# Reading a nanobody interface on a DUF6455 domain

The surface at stake here is a mixed one: helix faces and the loops beside them, with an exposed tryptophan near the middle, greasy patches around it and a scatter of acidic and basic side chains. It belongs to a DUF6455 domain-containing protein from Paracoccaceae, and the binder laid over it is a nanobody, a single antibody domain. DUF stands for "domain of unknown function". All structures and all shifts in binding described below were computed; none was measured at the bench.

Target sequence: MIGYVEAPMAWGLTRGMARVLDVNLTDAVVDGWMSREELAELVDRCQACDRAGDCVPWLGKTARAEALPAFCKNKSALEALRAV

Starting nanobody: QVQLQESGGGLVQAGGSLRLSCAASGNVDSIGLTGWYRQAPGKERELVASINIRDIIKYADSVKGRFTISRDNAKNTVYLQMNSLKPEDTAVYYCAARVVLESGGGYYRRRFATYWGQGTQVTVSS

Residues are numbered sequentially along each chain, so the nanobody numbers do not follow an antibody scheme.

In the starting model, the nanobody's Leu33, in CDR1, packed against the target's Trp33 and Leu81. From CDR2, Arg54 paired with the target's Glu66, and Lys58 with its Glu38. CDR3 brought Arg98 to the target's Asp31, Arg110 to its Asp22, and Phe112 to its Ala83 and Val84. Each mutant below was compared with the current lead, which at the outset was this starting design.

## 1. Gly32Pro

The substitution in this mutant was Gly32Pro, in CDR1. Predicted affinity was lower, so the starting design stayed the current lead. Gly32 had made only slight contact with the target's Arg82 and Ala83, and the mutant gave no reliable model from which to read new contacts. Proline is bulkier and more rigid than glycine, which may have disturbed the loop; little direct contact was there to lose.

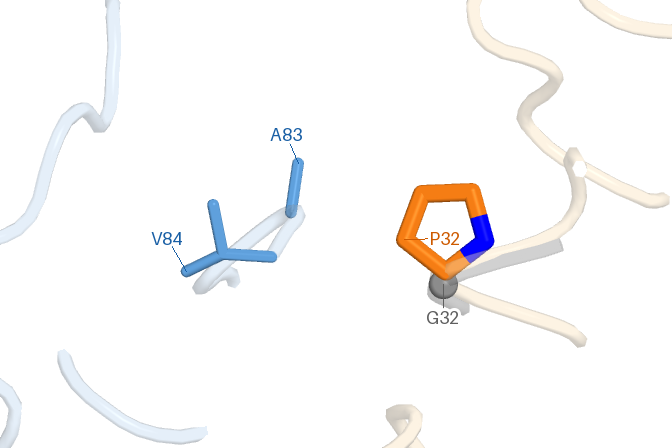
Close-up of Gly32Pro, with the old side chain in gray, the new one in orange and the target's Ala83 and Val84 in blue. These views use one predicted model apiece and draw its polar contacts as dashes; some don't hold up in repeat predictions, and the text doesn't count them.

## 2. Leu33Ala

Next door in CDR1, Leu33Ala cut a large side chain down to a small one. Predicted affinity fell sharply, and the lead was unchanged. Leu33 had packed on the target's Trp33 and Leu81, two large apolar residues. Alanine is also apolar but offers much less surface, so lost packing is a likely reason. The mutant's own pose was too uncertain to show what replaced it.

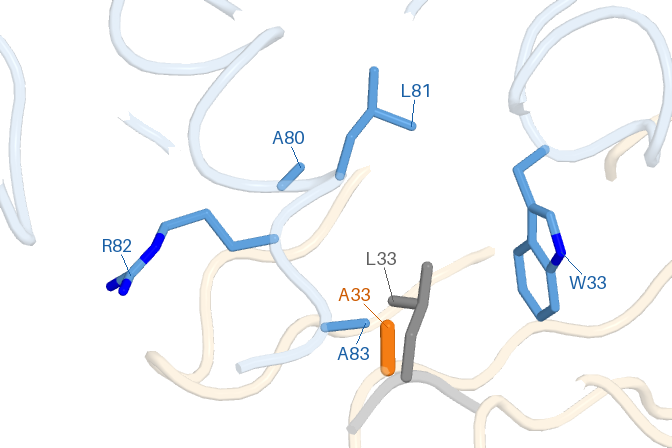
Close-up of Leu33Ala, laid onto the earlier design's pose, with the target's Trp33, Ala80, Leu81, Arg82 and Ala83.

## 3. Tyr108Ala

Tyr108Ala removed an aromatic side chain from CDR3. The predicted effect was negative, and the mutant was set aside. The one listed contact of Tyr108 was a hydrogen bond from its backbone to the target's Arg64. Alanine has a backbone too, so the loss of the side chain does not directly explain the result, and the mutant's model was not dependable enough to settle the matter.

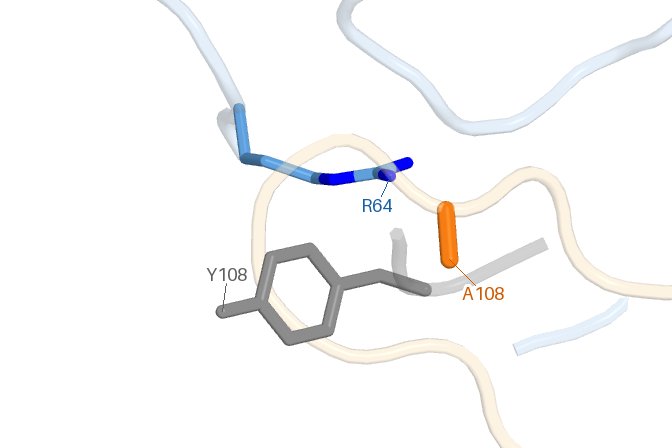
Close-up of Tyr108Ala, with the target's Arg64.

## 4. Arg54Met

In CDR2, Arg54Met exchanged a positively charged side chain for a neutral, apolar one. Predicted affinity was much lower, and the lead stood. Arg54 had formed a salt bridge with the target's Glu66 and a hydrogen bond to the backbone of its Val84. It also packed on the target's Arg82, despite the like charges. Methionine can pack but cannot form the salt bridge, which probably contributed to the drop. No trustworthy pose emerged for the mutant.

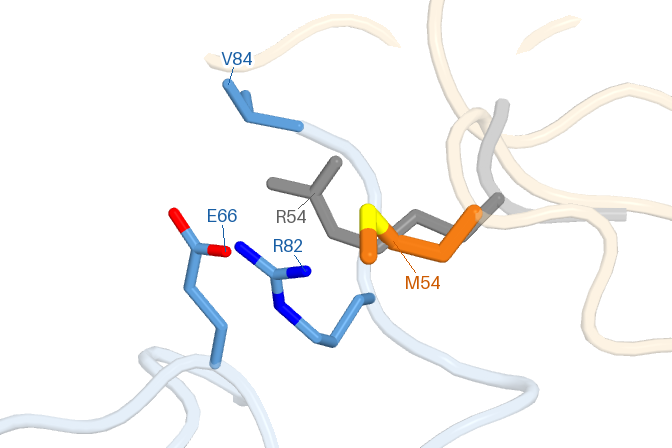
Close-up of Arg54Met, with the target's Glu66, Arg82 and Val84.

## 5. Thr34Glu

Thr34Glu placed a negative charge in CDR1. Predicted affinity rose, and this mutant became the current lead. The contacts do not say why: both threonine and glutamate only grazed the target's Trp33. Elsewhere, the hydrogen bond from Arg54 to the backbone of the target's Val84 disappeared from the model, which would not by itself suggest a gain. The improvement is best taken as a prediction without a visible cause.

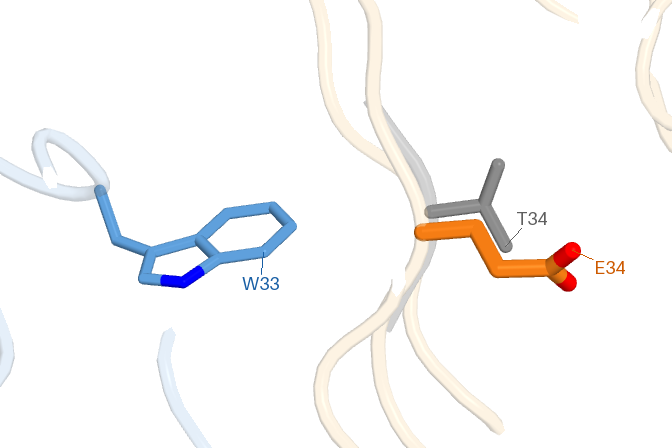
Close-up of Thr34Glu, with the target's Trp33.

## 6. Gly35Leu

With Glu34 in place, Gly35Leu put a bulky side chain where CDR1 had none. The predicted effect was strongly negative, and the lead kept its glycine. Gly35 had only lightly touched the target's Trp33. Leucine is apolar, as a tryptophan neighbor might be expected to like, but it is far larger than glycine, and there may have been no room for it. The mutant's placement on the target could not be modelled with confidence.

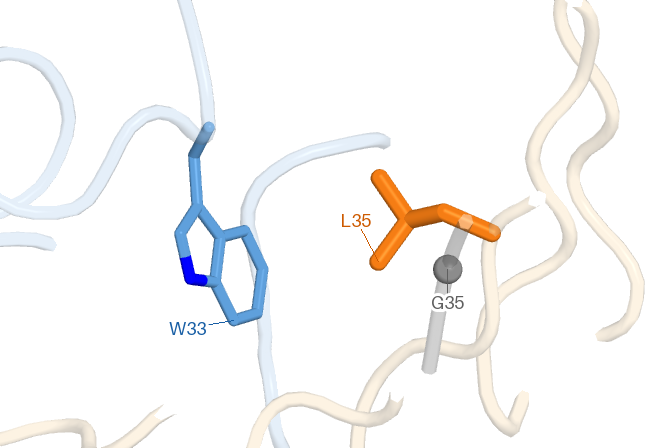
Close-up of Gly35Leu, with the target's Trp33.

## 7. Phe112Arg

Phe112Arg swapped an aromatic ring in CDR3 for a positive charge. Predicted affinity fell by a wide margin, and the substitution was not kept. Phe112 had packed on the target's Asp22, Ala83 and Val84. An acidic neighbor might seem to invite arginine, yet any attraction evidently did not make up for the change in the prediction. Loss of the aromatic packing is a plausible reason, though the uncertain pose leaves it untested.

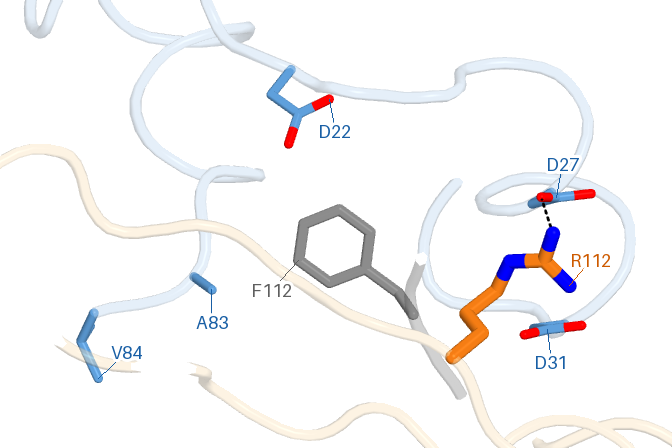
Close-up of Phe112Arg, with the target's Asp22, Asp27, Asp31, Ala83 and Val84.

## 8. Leu33His

Leu33His returned to the CDR1 leucine, this time with a polar ring. Predicted affinity dropped heavily, and the lead did not change. In the lead, Leu33 packed on the target's Ala83 as well as on Trp33 and Leu81. Histidine is larger than alanine but much more polar than leucine, so it probably suited this greasy pocket poorly. Once more, the new contacts could not be read reliably.

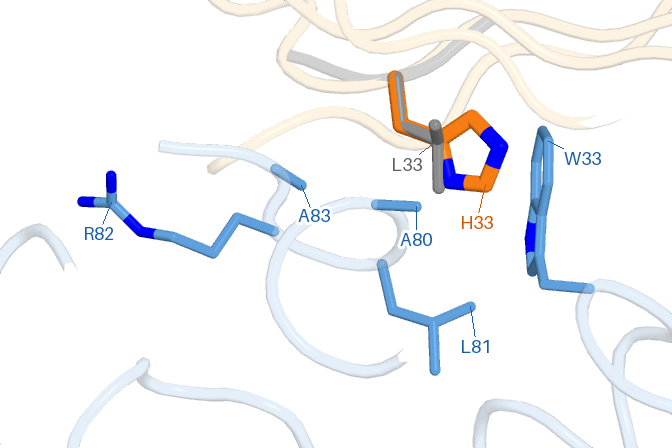
Close-up of Leu33His, laid onto the earlier design's pose, with the target's Trp33, Ala80, Leu81, Arg82 and Ala83.

## 9. Phe112Tyr

Phe112Tyr kept the ring in CDR3 and added a hydroxyl group. Predicted affinity was higher, and the mutant became the current lead, now carrying Glu34 and Tyr112. The tyrosine still packed on the target's Asp22, Ala83 and Val84, as phenylalanine had, and it gained a hydrogen bond to Asp22. That added polar contact, at no cost to the packing, is the likeliest reason for the gain.

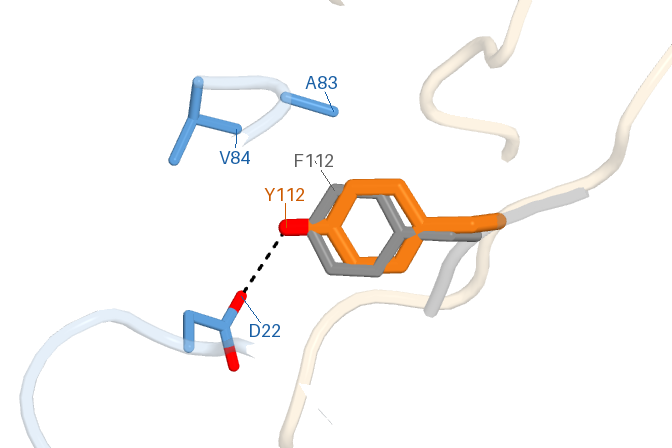
Close-up of Phe112Tyr, with the target's Asp22, Ala83 and Val84.

## 10. Ala96Gly

Ala96Gly trimmed a small side chain at the start of CDR3. Predicted affinity went up again, and glycine joined the current lead. Ala96 had packed on the target's Trp33, while Gly96 hardly met it. The framework around it shifted its contacts: Arg45 gained a hydrogen bond to the backbone of the target's Val30, and Trp116 gained one to the backbone of Asp31 along with packing on Trp33. Tyr37 lost its hydrogen bonds to the backbones of the target's Gly32 and Trp33, and its packing on Gly32. The smaller residue may have allowed this exchange.

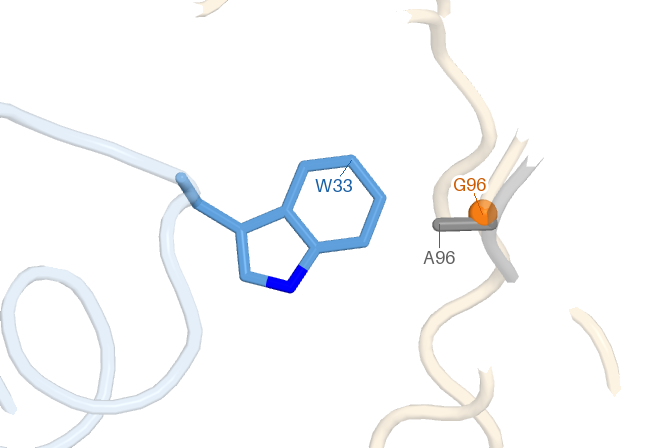
Close-up of Ala96Gly, with the target's Trp33.

## 11. Tyr112Lys

Tyr112Lys replaced the CDR3 tyrosine with a flexible, positively charged side chain. Predicted affinity was lower, and Tyr112 stayed. Lysine did find partners: a salt bridge with the target's Asp22 and hydrogen bonds to the backbones of Asp22 and Val84. But it packed only on Val84, giving up Asp22 and Ala83. Leu33 also lost its packing on the target's Leu81 and Ala83, and Arg45 its bond to Val30, while Tyr37 gained packing on Trp33 and Arg98 a salt bridge with Asp27. On balance, charge seems to have been a poor substitute for the aromatic ring.

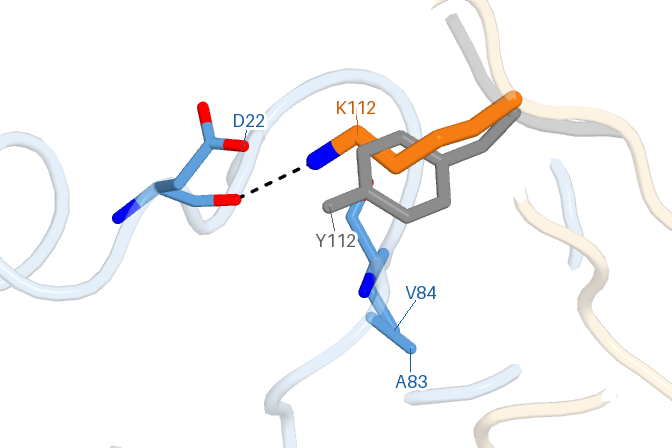
Close-up of Tyr112Lys, with the target's Asp22, Ala83 and Val84.

## 12. Tyr107His

Tyr107His changed one ring for a smaller, more polar one in CDR3. Predicted affinity was about the same, and the lead was left as it was. Neither tyrosine nor histidine held a steady contact with the target, which fits a substitution with little effect on the interface.

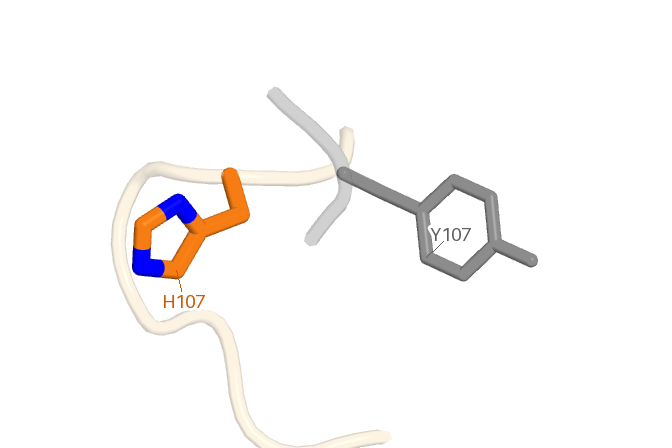
Close-up of Tyr107His, where no target residue lies close enough to be drawn.

## 13. Tyr108Phe

Tyr108Phe removed only the hydroxyl group from its CDR3 tyrosine. Predicted affinity was essentially unchanged, and the lead kept Tyr108. In this lead, neither version had a steady contact with the target. The hydroxyl therefore appears dispensable. Alanine had done worse here, though in an earlier lead, so the ring may matter in some way the contacts do not show.

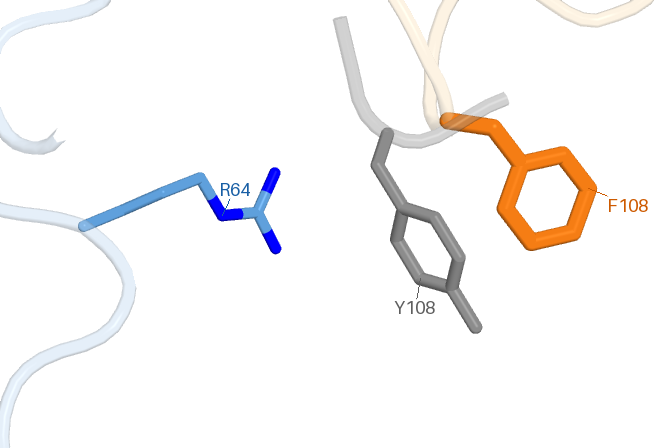
Close-up of Tyr108Phe, with the target's Arg64.

## 14. Tyr112Trp

Tyr112Trp tried a larger aromatic side chain in CDR3. The predicted effect was strongly negative, and the lead held. Tryptophan still packed on the target's Ala83 and Val84 but lost both the hydrogen bond to Asp22 and the packing there. Leu33 lost contact with Ala83, and Arg45 and Arg54 lost their hydrogen bonds to the backbones of Val30 and Val84. Phenylalanine had also lacked the Asp22 bond without so steep a penalty, so tryptophan's extra bulk may be part of the problem.

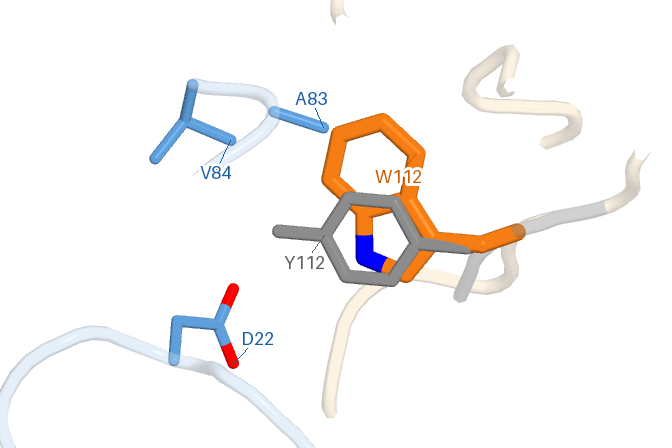
Close-up of Tyr112Trp, with the target's Asp22, Ala83 and Val84.

## 15. Thr114Tyr

Thr114Tyr put a large ring in place of a compact, polar side chain near the end of CDR3. Predicted affinity was far lower, and threonine remained in the lead. Thr114 had formed hydrogen bonds to the target's Asp31 and Trp33 and packed on both. Tyrosine also carries a hydroxyl group, so its greater size is the more likely obstacle, though no dependable pose was available to confirm it.

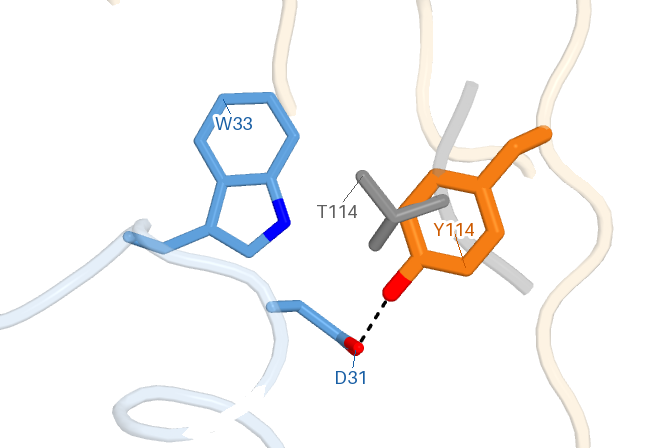
Close-up of Thr114Tyr, with the target's Asp31 and Trp33.

## 16. Leu33Asn

Leu33Asn set a polar amide in the CDR1 position facing the target's Trp33, Leu81 and Ala83. Predicted affinity fell steeply, and the lead kept its leucine. Asparagine is both smaller and more polar than leucine, a likely mismatch for apolar neighbors. The model gave no firm view of its replacement contacts.

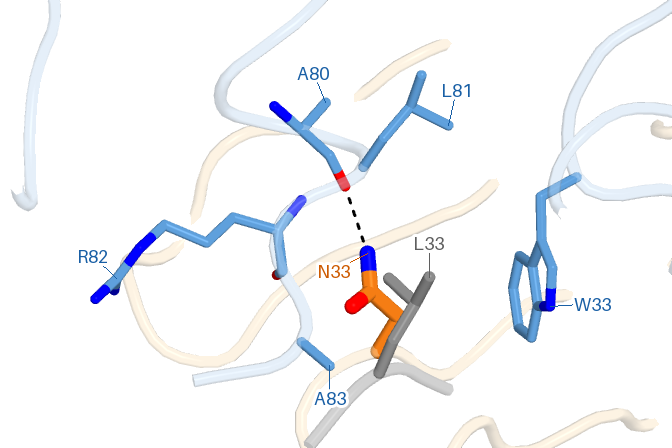
Close-up of Leu33Asn, with the target's Trp33, Ala80, Leu81, Arg82 and Ala83.

## The final design

The best design overall was the starting nanobody with Thr34Glu + Phe112Tyr + Ala96Gly. Its predicted affinity was far higher than that of the starting design, and its modelled interface was confident.

Final nanobody: QVQLQESGGGLVQAGGSLRLSCAASGNVDSIGLEGWYRQAPGKERELVASINIRDIIKYADSVKGRFTISRDNAKNTVYLQMNSLKPEDTAVYYCGARVVLESGGGYYRRRYATYWGQGTQVTVSS

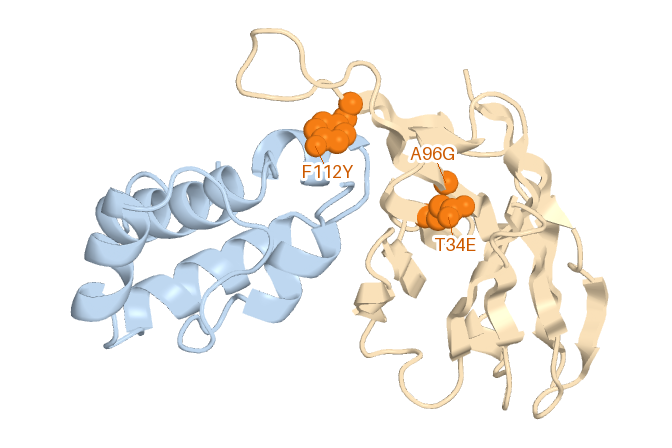
The whole final complex, with the target in pale blue, the binder in pale orange and the side chains that differ from the start as orange spheres.

## What this target wants from a binder

The predictions favor a large apolar side chain at binder position 33, against the target's Trp33, Leu81 and Ala83. Leucine served there, while alanine, histidine and asparagine all fared far worse. At position 112 they favor a tyrosine, which packs beside Ala83 and Val84 and reaches Asp22. Phenylalanine was acceptable but weaker in prediction; arginine, lysine and tryptophan are best avoided.

Around that core, charge and compactness matter. Position 54 favors arginine, near the target's Glu66, over methionine. Position 114 favors the small, polar threonine over tyrosine, beside Asp31 and Trp33. Glycine looks best at 32 and 35, where proline and leucine respectively did worse, and also at 96, where it improved on alanine. Glutamate at 34 is favored too, for reasons the contacts leave open.

The final model also relies on Asn52 against the backbones of Glu79 and Arg82, Lys58 with Glu38, Arg98 with Asp31, and Arg109 and Arg110 with Asp22. None of these was varied, so their importance is inferred from contacts alone. Positions 107 and 108 tolerated a gentle change of ring, but alanine at 108 was unfavorable. In short, the predictions favor filling the greasy patch around Trp33 and Leu81, matching the acidic residues with basic or hydrogen-bonding side chains, and avoiding bulk where the fit appears tight.